# A helical minibinder on the surface of ScpB

The binder covered a largely helical surface of ScpB, a subunit of the SMC-Scp complex from a Chloroflexota bacterium. Aliphatic and aromatic side chains lay there among lysines, arginine and glutamates, with a long C-terminal loop running alongside.

Target sequence: MNNINNNNQIRKITEALLFVQNQPIQIKTIAKIIDTPIKNMEKIVDEISESLNDHGIKIQSGPAGIQLITIPEANEVIKTAYKLESEKPLTKATLETLAIIAYKQPVTRAEIEKVRGVSCDSHLANLRRRGLVEVTGRAEKIGRPLLFSTTQNFLSYFGLENANQLPNFANLDE

Starting sequence of the 81-residue binder: DRDRDRDRDRDRDERDRRLLAAARRFARLFSRMYYSPEYQEAFQAALFGGRRGGRGSDEGEERYRRMRSEFWEQLAEEMRQ

All structures and binding outcomes described here were computed, and none was measured.

In the starting model, the binder's first helix laid Leu19, Ala23, Phe26, Ala27 and Phe30 across a target surface that included Leu95, Ile100 and Phe158. From its third helix, Trp72 and Met79 reached the target's C-terminal loop. Each design was made from, and compared with, the best one so far, called the incumbent.

## The first helix and the target surface around Glu96

R24Y with A27S was predicted to impair binding. The binder's Arg24 had formed a salt bridge with target Glu96, whereas the neutral tyrosine only rested against it. Ser27, a turn along the first helix, hydrogen-bonded to the backbone of target Lys92 and exchanged contact with Leu95 for Glu96 as the binder shifted. This design alone could not apportion the loss, and neither change was kept.

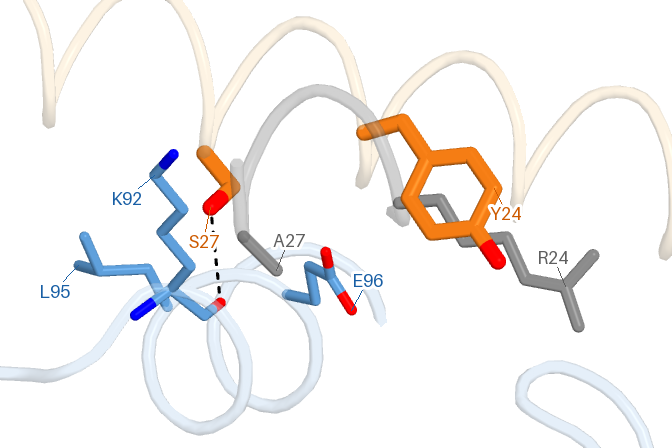
R24Y and A27S beside target Lys92, Leu95 and Glu96, with old side chains in gray, new ones in orange and target residues in blue. These views use one predicted model apiece and draw its polar contacts as dashes; the text goes by what most predictions agree on, which may be fewer bonds.

The variant with A27S alone was expected to bind about as strongly as the incumbent. Serine retained alanine's contacts with target Lys92 and Leu95 and added the backbone hydrogen bond, while binder Asp16 lost its salt bridge to target Lys114. The change was not adopted, but its neutrality pointed to R24Y as the liability in the preceding pair.

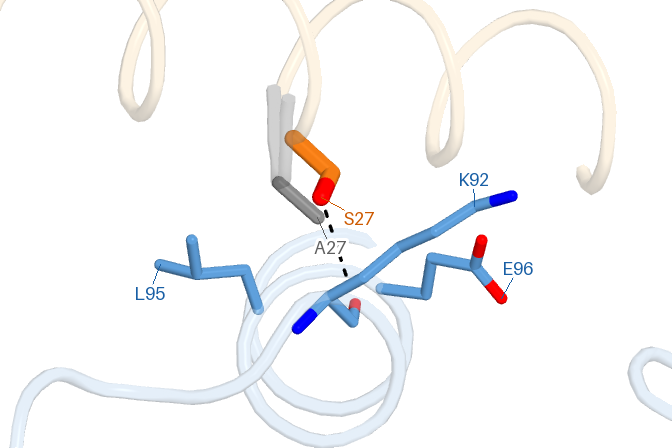
A27S beside target Lys92, Leu95 and Glu96.

L20Q left the binder's modelled hold on the target much as it was. Leu20, on the first helix, had leaned on target Arg116; glutamine only grazed that residue and its neighbours. The binder moved, bringing its Ala76 against target Pro167. The leucine contact seemed dispensable or readily compensated, and the incumbent stood.

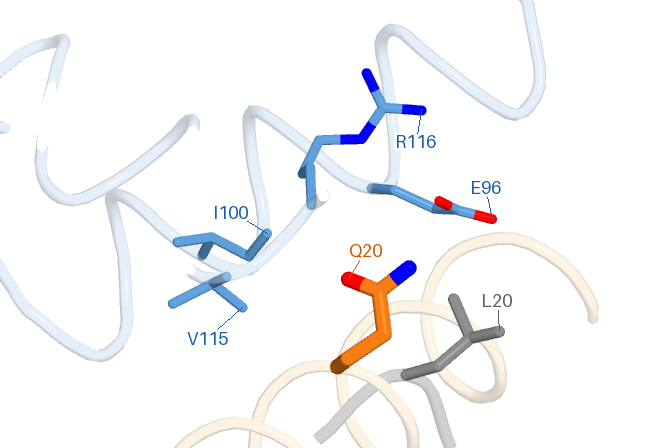
L20Q among target Glu96, Ile100, Val115 and Arg116.

## The second helix, its loop and the middle of the first helix

For L47F, the prediction was that binding held steady. Neither side chain at this second-helix position made lasting contact with the target, so the ring presumably had nothing to cover. Binder Arg68 gained a contact with target Phe158, but the change was not retained.

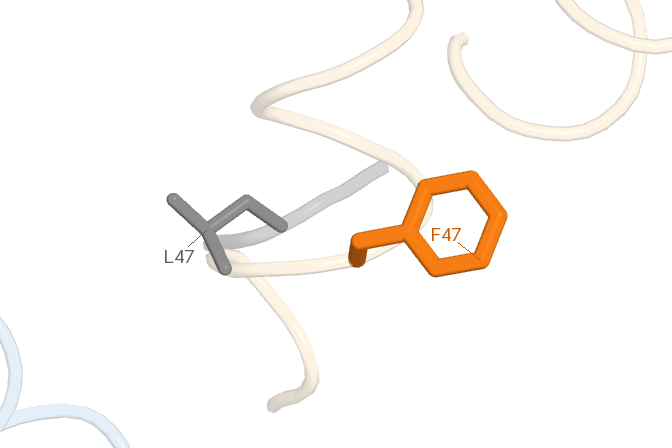
L47F, with the old binder laid onto the new pose and no target residue close enough to draw.

R51A made no appreciable difference to computed binding. Arg51 lay in a binder loop without a stable partner on the target, and alanine found none either, although the pose moved. Removing an unengaged charge apparently cost little, and the arginine stayed.

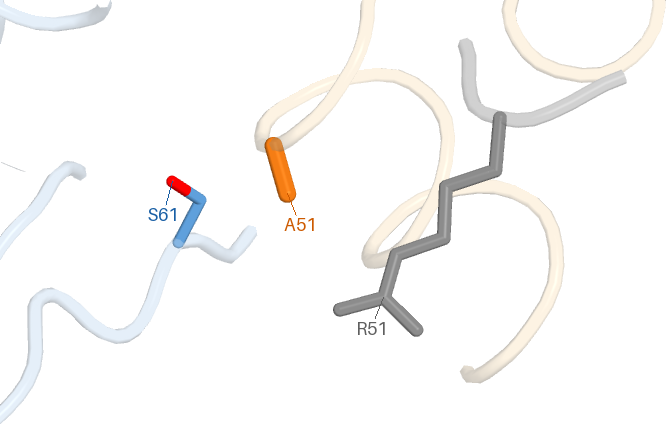
R51A near target Ser61, with the old binder laid onto the new pose.

The A27L variant was predicted to bind far less strongly and was discarded. The methyl group of binder Ala27 had fitted against target Lys92 and Leu95; with leucine there, the binder could not be placed reliably. Since serine had been tolerated, the likely explanation was that closely apposed helices left no room for a bulky side chain.

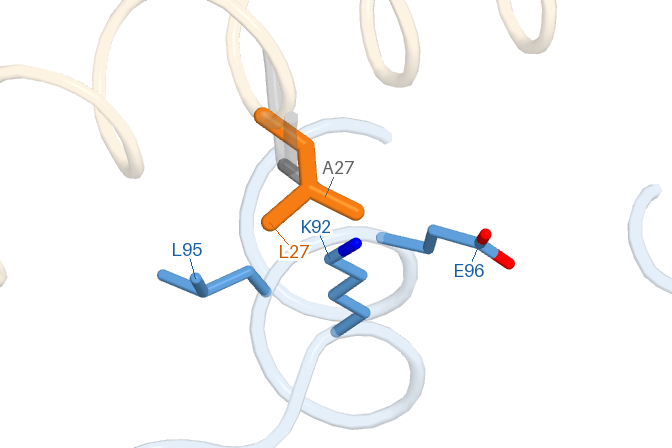
A27L laid onto the earlier design's pose, beside target Lys92, Leu95 and Glu96.

R24F loosened the modelled grip on the target and was also set aside. Phenylalanine still touched target Glu96 but could not reproduce arginine's salt bridge. A nonpolar ring offers a carboxylate little in return for displaced water, which may have accounted for the loss.

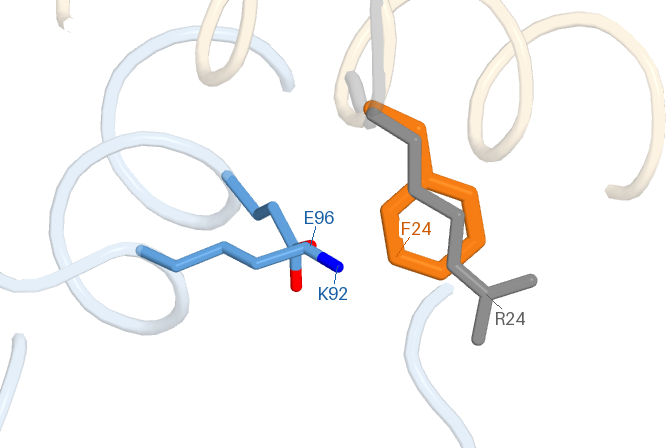
R24F beside target Lys92 and Glu96, with the old binder laid onto the new pose.

For A27I with R55E, the computed verdict was a severe deterioration in binding. No dependable arrangement of the complex emerged, and both changes were dropped. Binder Arg55 had been a loop residue without persistent target contact, whereas Ala27 had sat directly against the target helix. Crowding by isoleucine would agree with the leucine result, although the charge reversal was never tested separately.

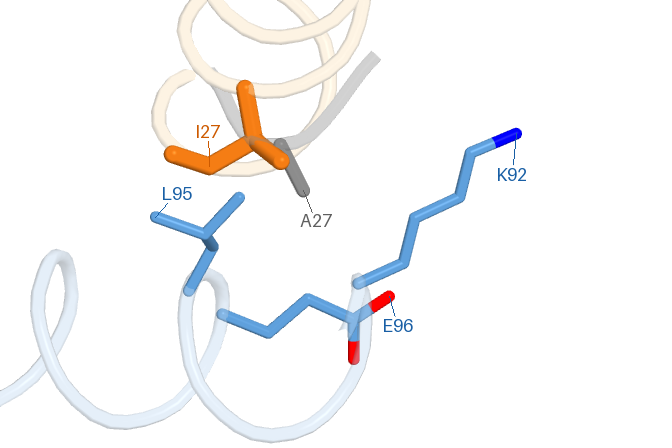
A27I laid onto the earlier design's pose, beside target Lys92, Leu95 and Glu96.

R24Y on its own was predicted to weaken binding, so Arg24 remained. In a shifted pose, tyrosine scarcely reached target Glu96, and the salt bridge there disappeared along with that between binder Asp16 and target Lys114. Both aromatic replacements had now fared poorly, suggesting that this acidic spot preferred a flexible, positively charged neighbour.

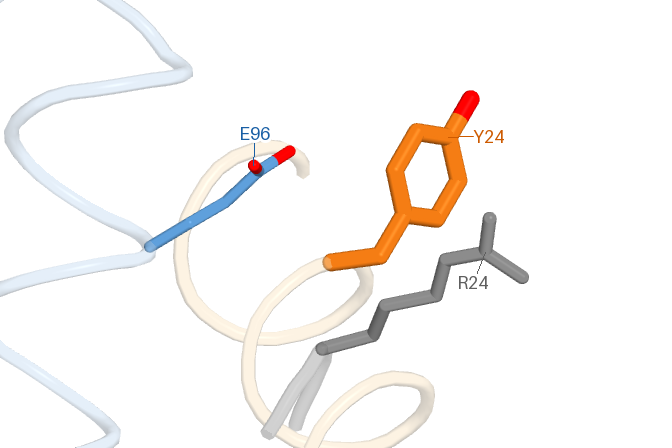
R24Y beside target Glu96.

The G56T variant was expected to bind about as well as the incumbent. Neither residue at this loop position engaged the target consistently. As the binder resettled, its Tyr64 hydrogen-bonded to the backbone of target Tyr157, and its Arg12 no longer lay near the like charge of target Lys114. These seemingly favorable adjustments brought no clear gain, and glycine was retained.

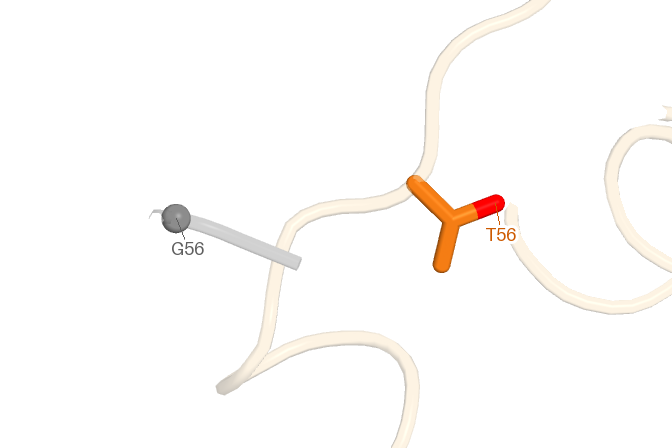
G56T, with the old binder laid onto the new pose and no target residue within drawing range.

## The target's aromatic patch at Tyr157 and Phe158

F26R with W72F left the predicted hold far looser, with no trustworthy pose, and was rejected. Binder Phe26 had nestled against target Leu95, Ala99 and Phe158. Binder Trp72 had covered target Phe158, Leu160, Leu166 and Pro167 while hydrogen-bonding to the Phe158 backbone. Arginine would bring charge into a nonpolar site, and phenylalanine lacks tryptophan's breadth and ring NH, so either change or both could have been responsible.

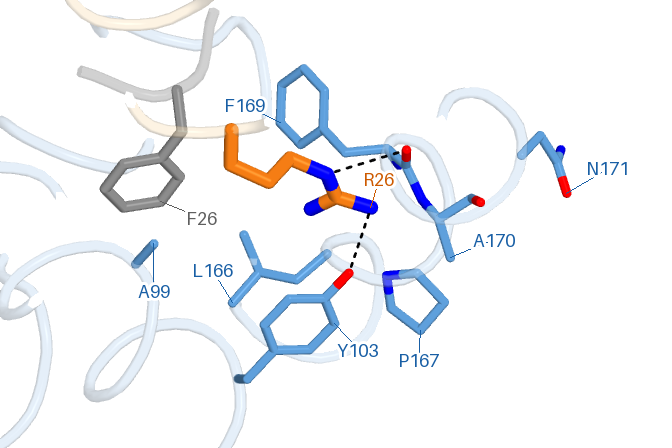
F26R with target residues including Ala99, Tyr103, Leu166, Pro167 and Phe169.

For F43R, the prediction was improved binding, and this design became the incumbent. Phe43, on the second helix, had lacked a steady target contact, and arginine merely brushed target Tyr157. The pose shifted, however: binder Arg15 paired with target Asp173, while binder Phe48 and Arg68 met target Asn75 and Phe158, respectively. The arginine's own contact explained little, so the benefit may have come through this repositioning.

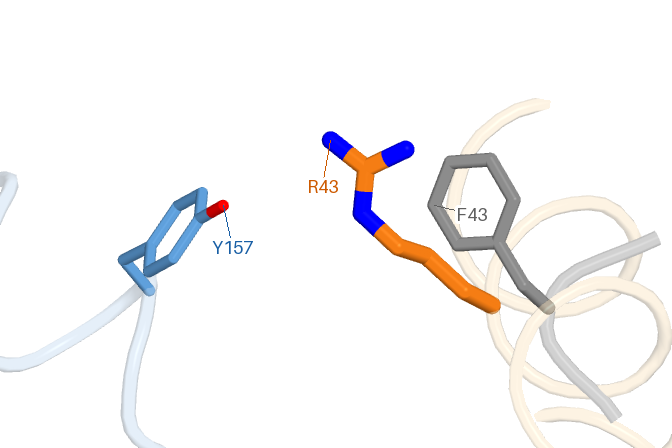
F43R near target Tyr157, with the old binder laid onto the new pose.

F30W was computed to strengthen binding and was carried forward with F43R. Tryptophan at this first-helix position touched the same target residues as phenylalanine had: Leu95, Tyr157 and Phe158. Its larger ring plausibly covered that hydrophobic patch more completely. Binder Arg68 also gained a hydrogen bond to the backbone of target Tyr157.

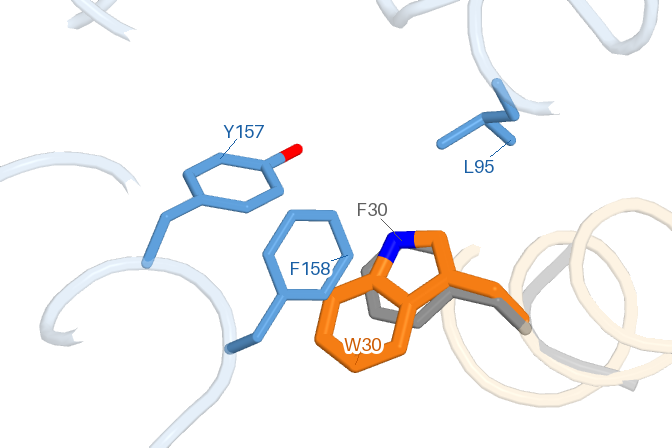
F30W against target Leu95, Tyr157 and Phe158, with the old binder laid onto the new pose.

## The ends of the helices and the loops

The variant combining R15Y and Y34Q was predicted to bind more strongly and became the incumbent. Both first-helix positions had been making only glancing contacts, Arg15 with target Leu172 and Tyr34 with target Pro89 and Tyr157. Now Tyr15 lay against target Phe169, while Gln34 met Pro89 and hydrogen-bonded to the backbone of target Leu90.

In the altered pose, binder Arg18 settled on target Phe169 and Ala170, bonding to the latter's backbone, and binder Arg24 lost its salt bridge to Glu96. A ring beside a ring and an amide beside exposed backbone both made chemical sense, but their contributions were not separated.

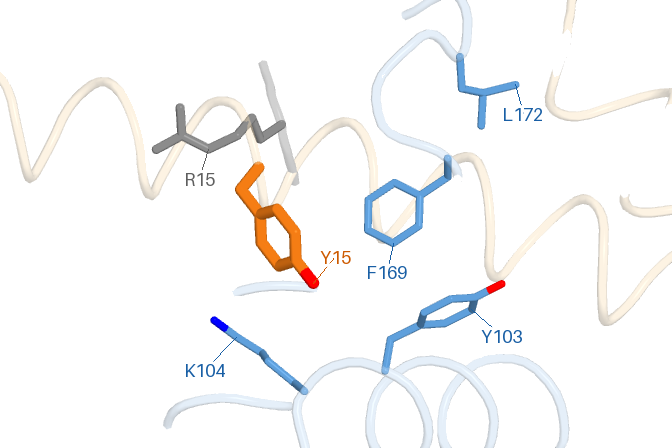
R15Y among target Tyr103, Lys104, Phe169 and Leu172.

D1G with R51G left the modelled hold essentially unchanged and was not adopted. The binder's first residue had no regular target partner in either form. Its Arg51 had by now acquired a salt bridge to target Glu76, but also lay near the positive charge of target Lys79. Glycine removed an attraction and a repulsion together, and these may have cancelled.

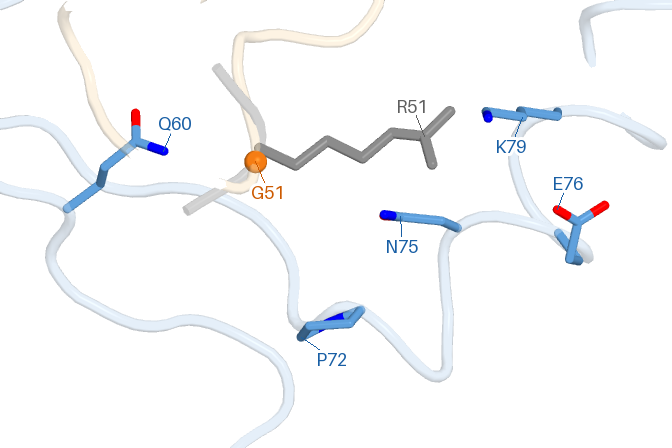
R51G near target residues including Asn75, Glu76 and Lys79.

For D1G alone, computed binding again held steady. Neither aspartate nor glycine at the binder's N-terminus settled on the target, and Asp1 was kept. The result implied that R51G had also been roughly neutral.

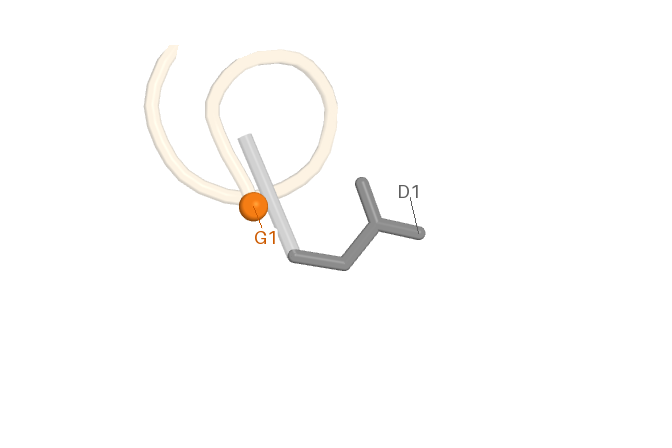
D1G, with the old binder laid onto the new pose and no target residue near enough to show.

D9G had little effect on predicted binding and was not taken up. Position 9, early in the first helix, made no sustained target contact before or after. Binder Arg18 lost a hydrogen bond to the backbone of target Leu172, and binder Ala21 lost contact with the same residue, suggesting that those peripheral interactions contributed little.

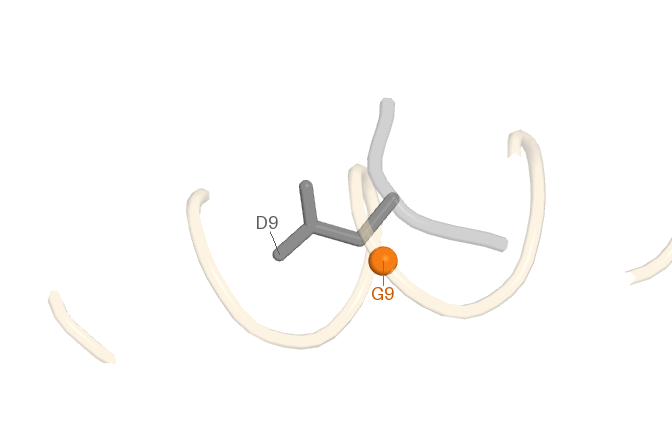
D9G, with no target residue close enough to draw.

The M79L variant was expected to bind about as strongly as the incumbent, which kept its methionine. Leucine on the third helix reached the same target residues, Pro167 and Phe169, as one nonpolar side chain replacing another might. Binder Arg24 regained its salt bridge to target Glu96, while binder Arg18 and Ala21 gave up contacts around target Ala170 and Leu172.

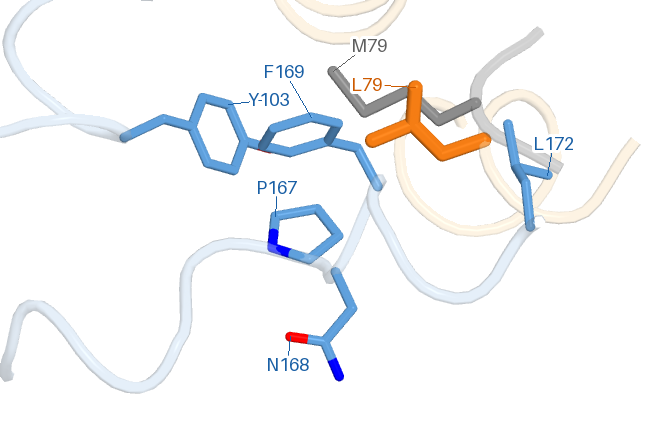
M79L beside target residues including Pro167 and Phe169.

## The interface as a whole

The best design carried R15Y, F30W, Y34Q and F43R. It had a confidently modelled interface and was predicted to bind far better than the starting design.

Final sequence: DRDRDRDRDRDRDEYDRRLLAAARRFARLWSRMQYSPEYQEARQAALFGGRRGGRGSDEGEERYRRMRSEFWEQLAEEMRQ

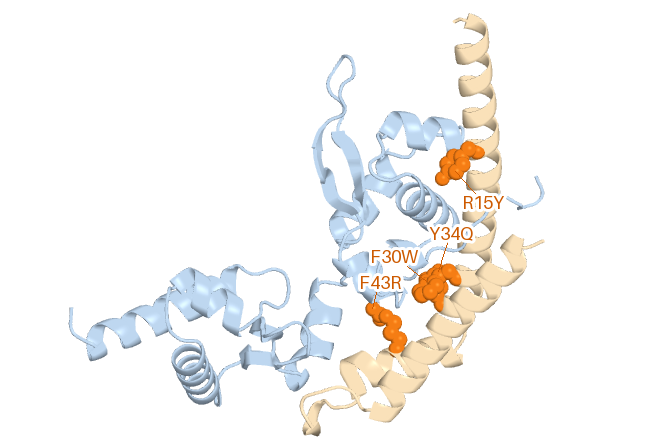
The final complex, with the target in pale blue, the binder in pale orange and the side chains that differ from the start as orange spheres.

The predictions favored a binder with a hydrophobic central face. Its Leu19, Ala23 and Phe26 followed the target helix, and tryptophan outdid phenylalanine at position 30. On the third helix, Trp72 and Arg68 combined packing with hydrogen bonds to the target backbone, while either methionine or leucine served at position 79.

Toward the edges, the models preferred binder Tyr15 and Gln34, taken as a pair, and arginine over phenylalanine at position 43, which ultimately formed a salt bridge with target Glu87. The changes tried near the binder's N-terminus, at positions 20 and 47, and in its loop offered no predicted advantage.

The predictions also favored a small residue, alanine or serine, at binder position 27, and arginine at 24, even though its salt bridge came and went. They argued against bulk at 27, an aromatic ring at 24, and the joint replacement of Phe26 by arginine and Trp72 by phenylalanine.